# Design review: an antibody Fv against lipoprotein LpqH

The target was lipoprotein LpqH from Mycobacteriaceae.

Target sequence: MLTAKGPVQCTDDASGIRTIKVGPDSEYTAEVTSDENFSVVKMDFGVVDGVPMQVRTSGGTVPAQGRKSGNSYSIVGTAQGTDPSTKSVVKKDFKFEATCP

Starting Fv: VH: DVQLQESGPSLVKPSQTLSLTCSVTGDSSTSDDWSWIRKFPGNRLEYMGYVDSEGDPSYNPSLKSRISITRDTSKNQYYLDLNSVTTEDTATYYCANDGGDYWGQGTLVTVSA VL: DIVLTQSPATLSVTPGNSVSLSCRASQSVDFELHWYQQKSHESPRLLIKYVALLLSGIPSRFRGRGRGTRFRLSINSVETEDFGMYFCQQKDDSSSTFGGGTKLEIK

Predicted complex (target, then binder):
């Protein structure tokens, strides 16, 4: 399981998307809507054990479940990537928890 | 596709160690986590624990004193050892990736004198 | 220790009708609740992760909902291939438990 831990940085853009980065190198990224109708737009976990890992959109749907309580976020789902050395698909469940300052 | 196959004895005597092997073939990933689950007579499922990609296990607390889950990445094999078995350990044993996408066919182990 | 209570224990249904299966947790599990199907002489099959996320290849007549302690699996227009056992599972970083199951059988 991928677990996002470490320093949290949050930025808002003009289109109403909040970007939440977690980790000492900000390697774990969530993009979420910043309004009252919370939804997950994108998840990217960078390179994990040599494999770029992200949540793949299927049919316009981001397969992740999440909630927001104040500035605290909890998102779960399954990240996927292709191992560049073996060409095998890698799937890992994740838990992304962060509190924006 | 990934295929899992459990192997080991079908009959074990009380007080002995139950030892099972999960062999994984196909497009498997060494970065996956692998778990053992058992199904008792009467259709009750029990999650036994897993071993992660680095070889570190996590166990069901009710079994922690007598369970060991290990891996041999070079053979793509995963092992369950359950010590000091009793007739209450009679069950069908499954290996699976921890995400639950892939399951073995299961192997019935009977613990009987 | 989290206990998952599934009800009913047995649900008899005529194909074409819709059903809802219940899973209740003894304490909050947030979204960390998954659903499995197990037919006779087969291994468990994961249907739904994280309450509502259907796995690839699972028919859209299956739908999950809930949060916290109360969860439901719905099957719209039950087909003959749907009969069997259904289990909910809670899984976090340190532990996992299964519910006692609901047997879906032909009426």
């Amino acid at each position: 399981m991928l677990t996002a831990k470490g320093p949290v940085q949050c930025t808002d853009d003009a289109s109403g998307i909040r970007t939440i980065k977690v980790g000492p190198d900000s390697e774990y990224t969530a993009e979420v809507t910043s309004d009252e109708n919370f939804s997950v737009v994108k998840m990217d976990f960078g390179v994990v054990d040599g494999v770029p890992m992200q949540v793949r959109t299927s049919g316009g749907t981001v397969p992740a479940q999440g909630r927001k309580s104040g500035n605290s976020y909890s998102i779960v789902g399954t990240a996927q990537g292709t191992d560049p050395s073996t060409k095998s698909v890698v799937k890992k469940d994740f838990k992304f928890e962060a509190t924006c300052p | 596709d990934v295929q899992l196959q459990e192997s080991g004895p079908s009959l074990v005597k009380p007080s002995q160690t139950l030892s099972l092997t999960c062999s994984v073939t196909g497009d498997s990933s060494t970065s996956d986590d692998w778990s053992w689950i058992r199904k008792f007579p009467g259709n009750r499922l029990e999650y036994m624990g897993y071993v992660d990609s680095e070889g570190d296990p996590s166990y069901n607390p009710s079994l922690k004193s007598r369970i060991s889950i290990t891996r041999d990445t070079s053979k793509n094999q995963y092992y369950l050892d359950l010590n000091s078995v009793t007739t209450e350990d009679t069950a069908t044993y499954y290996c699976a990736n921890d995400g639950g996408d892939y399951w073995g066919q299961g192997t019935l182990v009977t613990v009987s004198a | 220790d989290i206990v998952l209570t599934q009800s009913p224990a047995t649900l008899s249904v005529t194909p074409g009708n819709s059903v809802s299966l219940s899973c209740r947790a003894s304490q909050s599990v947030d979204f960390e609740l998954h659903w499995y199907q197990q037919k006779s002489h087969e291994s468990p099959r994961l249907l739904i992760k994280y309450v509502a996320l259907l796995l690839s290849g699972i028919p859209s007549r299956f739908r999950g909902r809930g949060r916290g302690t109360r969860f439901r699996l719905s099957i719209n227009s039950v087909e003959t291939e749907d009969f069997g056992m259904y289990f909910c599972q809670q899984k976090d970083d340190s532990s996992s438990t299964f519910g006692g199951g609901t047997k879906l059988e032909i009426k």

None of these binders was made or assayed, so structures and outcomes alike are predictions.

## CDR-L2 and the adjoining framework

The first candidate carried L:p.Tyr50Val and ranked far lower than the starting design, the initial incumbent. (H: and L: mark the binder's heavy and light chains, each numbered sequentially; target residues have no prefix.) In CDR-L2, L:Tyr50 had lain against Gln65, Val76, Gly77 and Asp93, with a backbone hydrogen bond to Gln65. The variant could not be placed reliably, perhaps because a short, branched valine could not cover those strands.

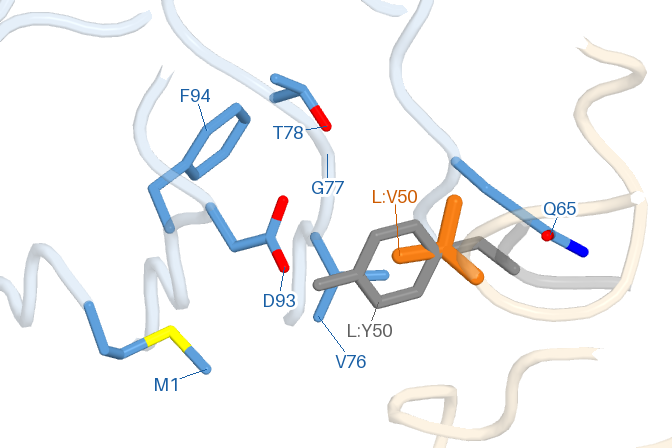
L:p.Tyr50Val is shown with the old side chain in gray, the new one in orange and target residues, including Gln65, Val76 and Asp93, in blue. Here and below, any dashes link polar atoms that lie close in one sampled model; some don't hold up in repeat predictions, and the text doesn't count them.

Pairing H:p.Asp27Ser with L:p.Lys49Tyr had a strongly negative predicted effect. H:Asp27 had only grazed Ser88, whereas the framework residue L:Lys49 had formed a salt bridge with Asp93. No dependable binding arrangement emerged. Losing that charge pair was the likelier cause, although neither change was tried alone.

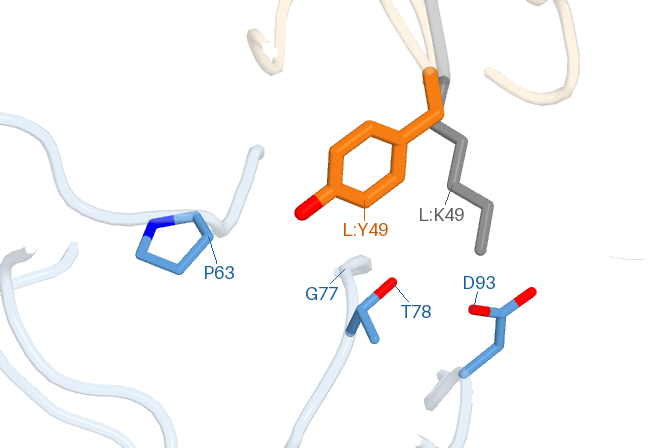
L:p.Lys49Tyr appears beside target residues Pro63, Gly77, Thr78 and Asp93.

## The edge near the target's N-terminus

With H:p.Asp33Ala, the Fv was expected to be a weaker binder. This CDR-H1 aspartate had made only marginal contact with Met1, yet the alanine variant had no well-defined position on the target. So faint a contact did not explain the loss.

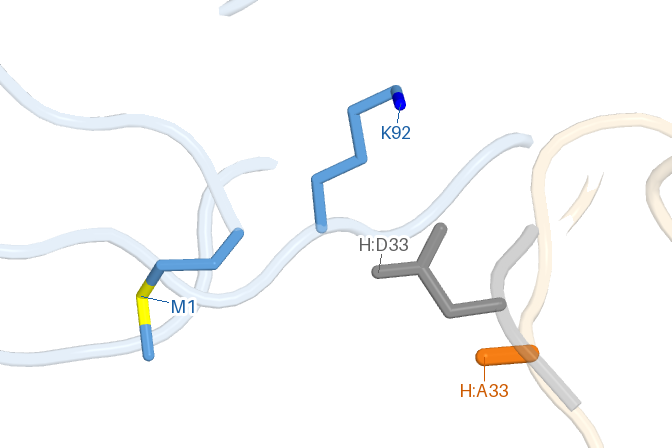
H:p.Asp33Ala is drawn with target residues Met1 and Lys92.

A candidate combining H:p.Asp33Tyr and L:p.Asp93Tyr ranked lower than the incumbent. Both aspartates had brushed Met1, and L:Asp93, in CDR-L3, had also just reached Thr3. Exchanging two small acids for bulky rings left the complex uncertain, and the effects of size and charge could not be separated.

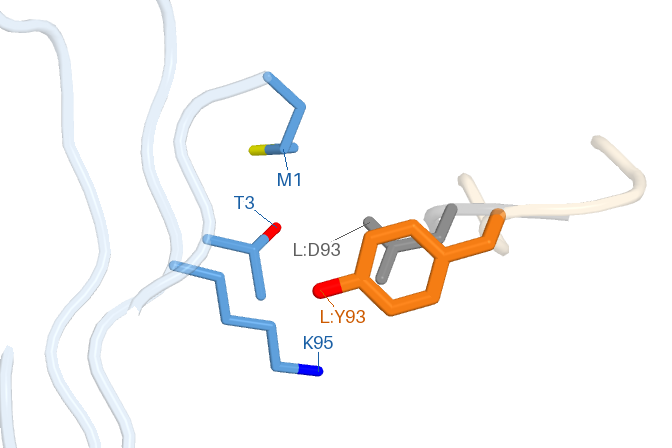
L:p.Asp93Tyr is shown near target residues Met1, Thr3 and Lys95.

## The light-chain patch and CDR-H1

The predicted effect of H:p.Ser53Thr together with L:p.Tyr50His was negative. H:Ser53, in CDR-H2, had made no consistent contact, while L:Tyr50 had covered the surface around Val76 and Gly77. Without a trustworthy model of the new complex, this pair alone could not show which change mattered.

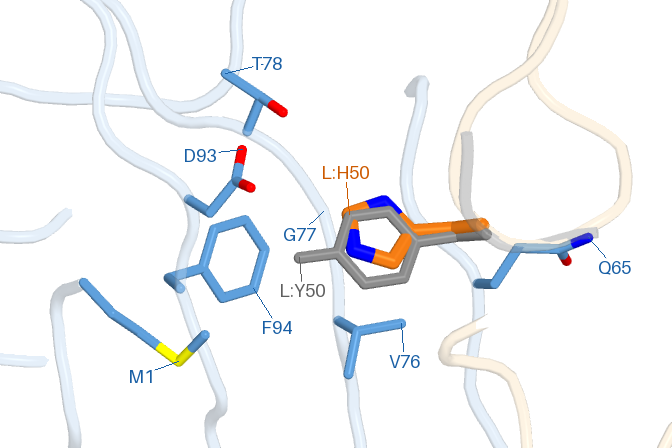
L:p.Tyr50His appears among target residues including Gln65, Val76, Gly77 and Asp93.

Next came H:p.Ser29Tyr with L:p.Asp30Leu, expected to be a much weaker binder. H:Ser29 had scarcely met Val90, but L:Asp30 in CDR-L1 had formed a salt bridge with Arg67. Leucine has roughly the shape of aspartate without its charge, so it could not have kept that pairing. The candidate's placement was unresolved, and the added tyrosine may also have contributed.

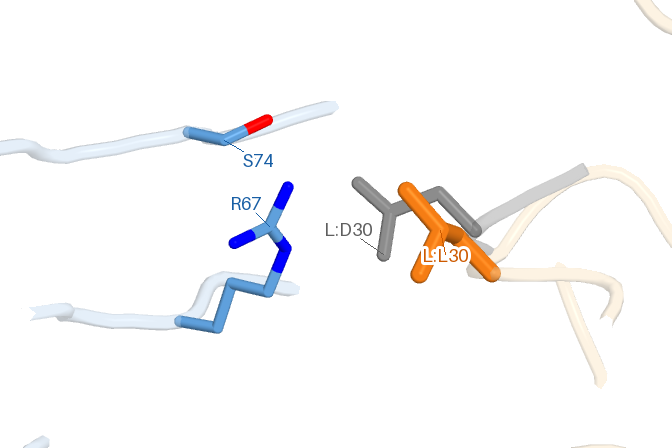
L:p.Asp30Leu is shown with target residues Arg67 and Ser74.

H:p.Ser29Val and L:p.Leu53His together ranked far lower. Compared with the glancing contact of H:Ser29 at Val90, L:Leu53 in CDR-L2 had more to lose, as it rested on Pro63, Ala64 and Gln65. A polar imidazole may have suited that largely nonpolar patch poorly, but no clear arrangement was obtained and the valine's share remained unknown.

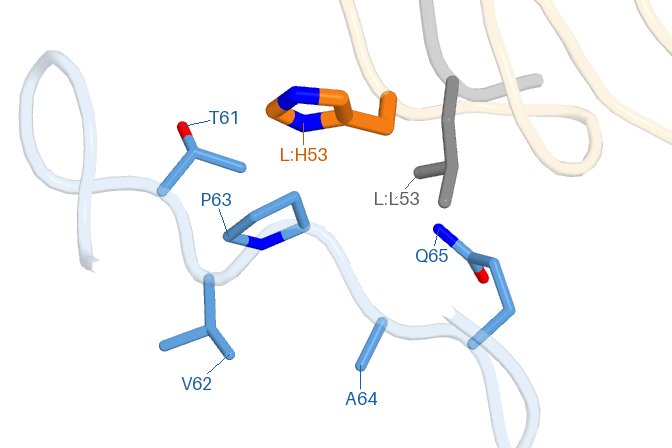
L:p.Leu53His is drawn beside the target stretch from Thr61 to Gln65.

The single change H:p.Ser31Asp had a negative predicted effect. H:Ser31 had made a backbone hydrogen bond to Lys92, and the variant could not be positioned with confidence. An acid near a lysine might look attractive, but the target's Asp49 also lay nearby and may have repelled it.

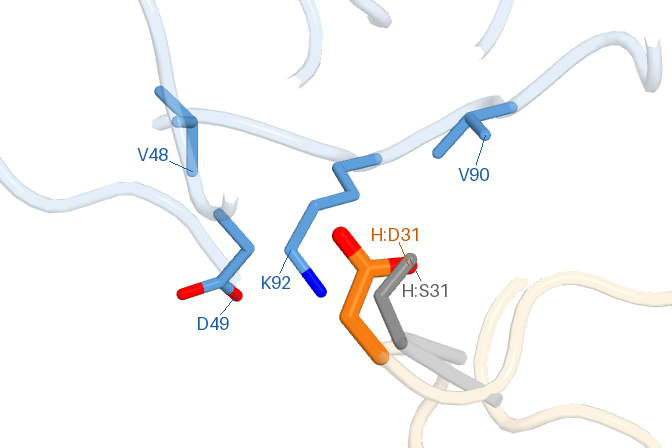
H:p.Ser31Asp is laid onto the earlier design's pose, with target residues Val48, Asp49, Val90 and Lys92.

L:p.Tyr50Leu gave a candidate expected to bind far more weakly. No reliable contacts were modelled in place of the tyrosine's packing across Gln65, Val76, Gly77 and Asp93. Since leucine fared as poorly as valine, hydrophobic character alone seemed insufficient here.

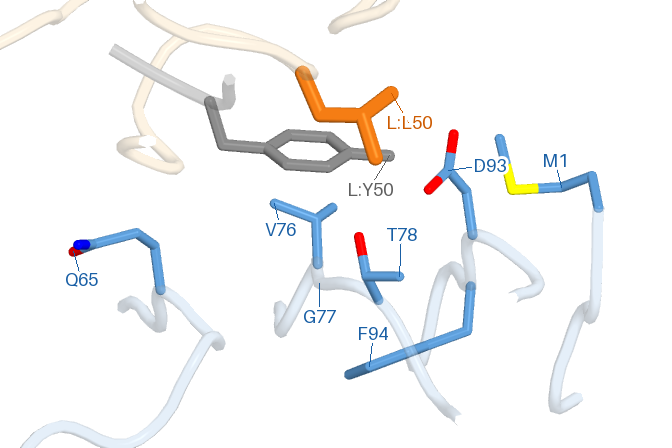
L:p.Tyr50Leu is shown with target residues including Gln65, Val76, Gly77 and Asp93.

Tried alone, L:p.Tyr50His ranked about level with the incumbent, which was retained. Histidine kept the packing against Val76, Gly77 and Asp93 but lost the contacts with Gln65. Elsewhere, H:Ser28 gained a backbone hydrogen bond to Ser88, H:Ser29 hydrogen-bonded to Asp83, and H:Ser31 settled against Val90. Set beside valine and leucine, this result suggested that the site favored a flat aromatic ring. It also implicated H:p.Ser53Thr, alone or in combination, in the earlier pair's decline.

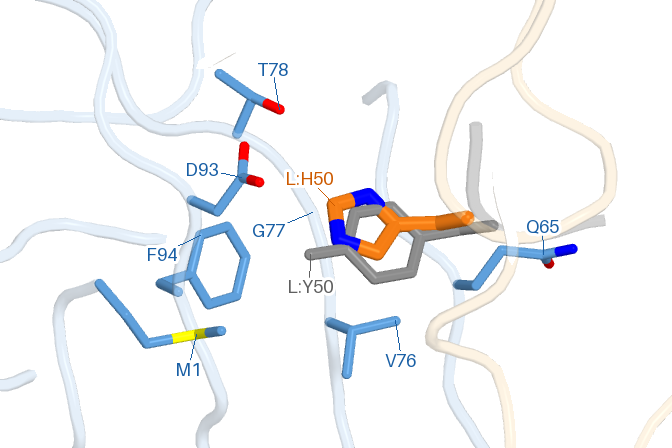
L:p.Tyr50His is drawn with target residues including Val76, Gly77 and Asp93.

With L:p.Phe31Met, the modelled interface improved, and this candidate became the incumbent. In CDR-L1, phenylalanine had packed against Gln65, Gly66 and Arg67. Methionine preserved those contacts and also reached Val76 on the neighboring strand, probably because its flexible side chain could follow the surface more closely than a rigid ring.

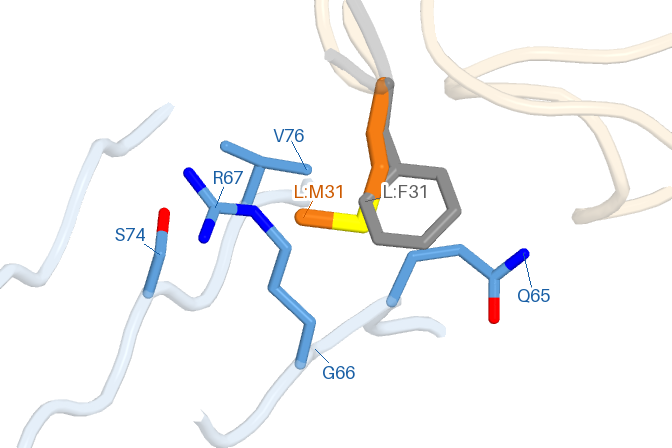
L:p.Phe31Met appears with target residues Gln65, Gly66, Arg67, Ser74 and Val76.

## CDR-H3 and the surrounding loops

The modelled interface deteriorated when H:p.Asp98Glu and L:p.Met31Leu were made in the new incumbent. H:Asp98, in CDR-H3, had made no sustained contact, but the longer glutamate brought its negative charge close to the target's Asp93. Leucine kept the packing against Gln65, Gly66 and Val76 while losing Arg67. Charge repulsion, leucine's shorter reach or both could have been responsible.

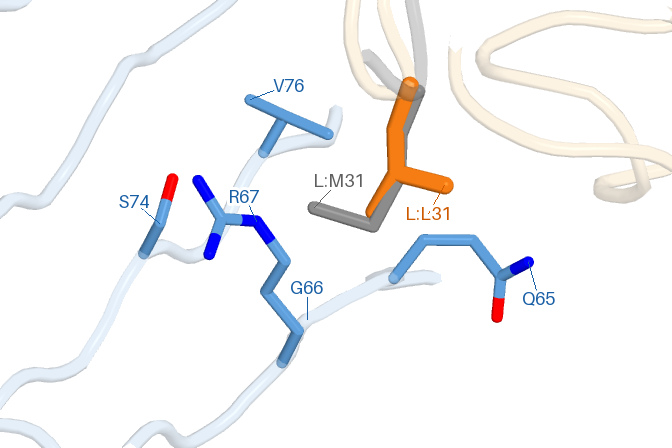
L:p.Met31Leu is shown beside target residues Gln65, Gly66, Arg67, Ser74 and Val76.

The candidate bearing H:p.Ser31Asp and L:p.Leu53Ile ranked lower. H:Asp31 lost the backbone hydrogen bond to Lys92 and hardly contacted that residue, forming no salt bridge. Isoleucine still covered Pro63, Ala64 and Gln65, although nearby L:Tyr50 no longer packed against Gln65. Because the aspartate had already been unfavorable alone, the result did not establish that isoleucine was harmful.

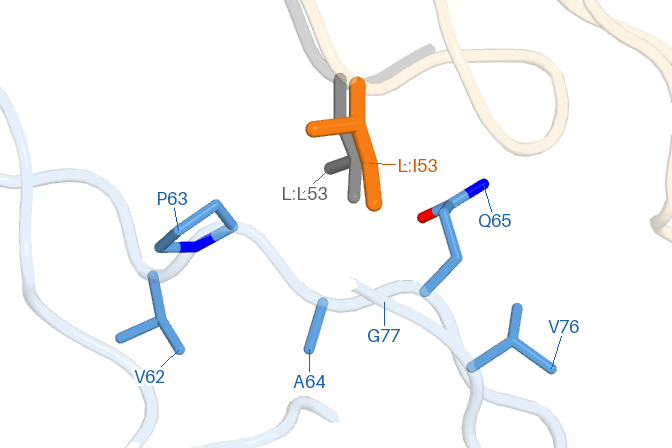
L:p.Leu53Ile is drawn with target residues including Pro63, Ala64 and Gln65.

H:p.Ser31Tyr combined with H:p.Gly99Val was expected to be a much stronger binder, and both changes joined L:Met31 in the incumbent. H:Tyr31 kept the backbone hydrogen bond to Lys92, packed against Asp49, Val51, Asp83 and Val90, and hydrogen-bonded to the backbone of Asp49. In CDR-H3, where glycine had only skimmed Asp93, valine rested against Thr78 and Lys91.

Neighboring residues also engaged: H:Ser29 hydrogen-bonded to Asp83, H:Asp32 hydrogen-bonded to the backbone of Lys91, and H:Asp33 formed a salt bridge with Lys92. A hydrogen bond from L:Lys49 to Thr78 was lost. The larger side chains appeared to fill space that serine and glycine had left open, but the gain could not be assigned to either alone.

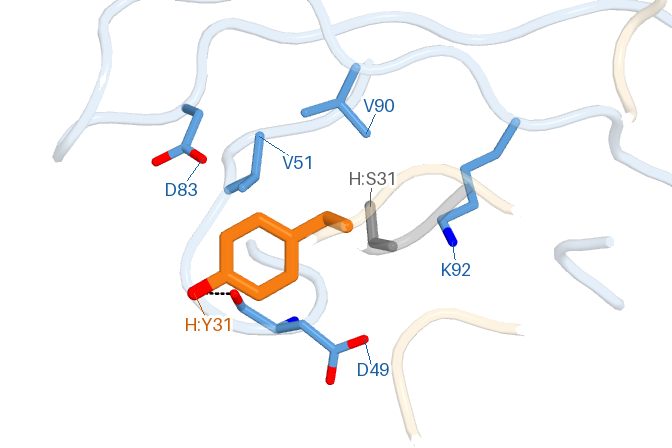
H:p.Ser31Tyr appears among target residues Asp49, Val51, Asp83, Val90 and Lys92.

For H:p.Asp101Phe with L:p.Leu53Thr, the predicted effect was strongly negative. H:Asp101 in CDR-H3 had formed a salt bridge with Lys91, which phenylalanine could not supply. Threonine offered less nonpolar surface than leucine to Pro63, Ala64 and Gln65. Either loss might explain why no convincing complex was modelled.

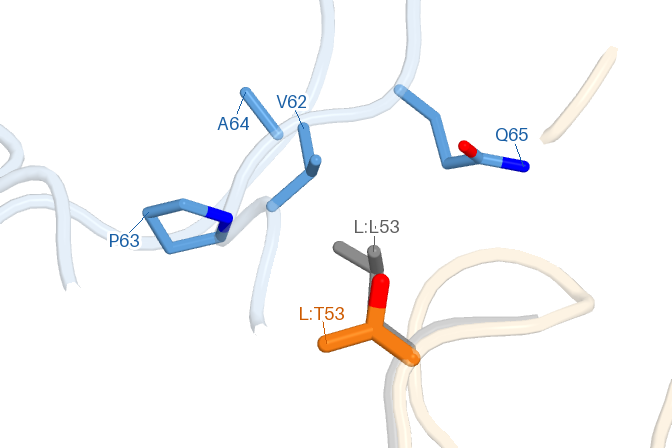
L:p.Leu53Thr is laid onto the earlier design's pose, beside target residues Val62, Pro63, Ala64 and Gln65.

On its own, H:p.Asp33Tyr ranked lower than the incumbent. The salt bridge with Lys92 disappeared, the tyrosine found no lasting partner, and the Fv shifted on the target. H:Asp27 gained packing and a hydrogen bond at Ser88, and H:Thr30 met Val90. However, hydrogen bonds were lost from H:Ser28 to Ser88, H:Ser29 to Asp83 and H:Tyr31 to Asp49. The aspartate may have helped position CDR-H1, which would also fit the cost of replacing it before the salt bridge appeared.

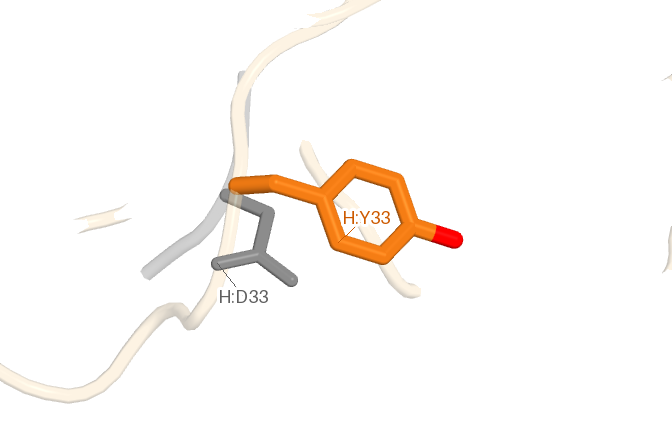
H:p.Asp33Tyr is shown with the old binder laid onto the new pose and no target residue near enough to draw.

## The whole interface

The best design overall carried L:p.Phe31Met, H:p.Ser31Tyr and H:p.Gly99Val. It ranked far higher than the starting Fv, and its interface was predicted with confidence.

Final Fv: VH: DVQLQESGPSLVKPSQTLSLTCSVTGDSSTYDDWSWIRKFPGNRLEYMGYVDSEGDPSYNPSLKSRISITRDTSKNQYYLDLNSVTTEDTATYYCANDVGDYWGQGTLVTVSA VL: DIVLTQSPATLSVTPGNSVSLSCRASQSVDMELHWYQQKSHESPRLLIKYVALLLSGIPSRFRGRGRGTRFRLSINSVETEDFGMYFCQQKDDSSSTFGGGTKLEIK

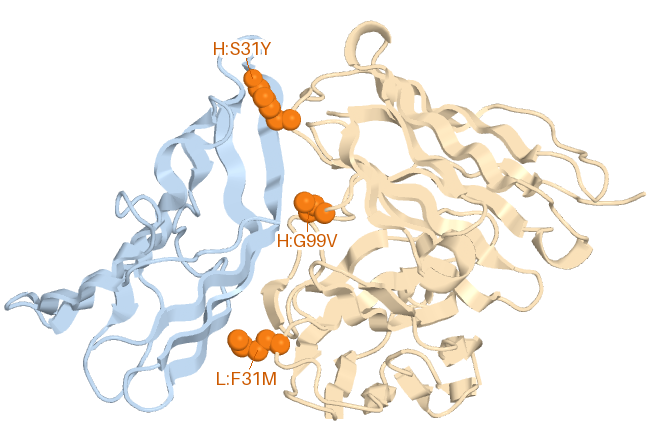
The final complex is shown with the target in pale blue, the binder in pale orange and the side chains that differ from the start as orange spheres.

On the light chain, the predictions favored flexible methionine at L:31, spanning Gln65 to Arg67, Ser74 and Val76, and an aromatic ring at L:50, where histidine roughly matched tyrosine. Nonpolar L:Leu53 remained over Pro63 and Ala64, although its replacements were only tried in pairs. On the heavy chain, they favored tyrosine at H:31 together with valine at H:99, supplying a hydrogen-bonding ring near Asp49 and compact packing against Thr78 and Lys91.

Around this packing, the preferred design matched the target's charges: L:Asp30 with Arg67, L:Glu32 with Lys95, L:Lys49 with Asp93, H:Asp33 with Lys92 and H:Asp101 with Lys91. Of these, only H:Asp33 was changed in isolation. Like charges remained close together at H:Glu54 and the target's Asp49, and at L:Arg67 and the target's Arg67, but neither site was varied.

The predictions argued against valine or leucine at L:50, aspartate at H:31 and replacing H:Asp33. Less directly, they disfavored removing the salt bridges at L:30, L:49 and H:101, placing polar residues at L:53 or extending an acid toward the target's Asp93. Overall, they favored broader packing across the target's strands with the existing charge pairs kept intact.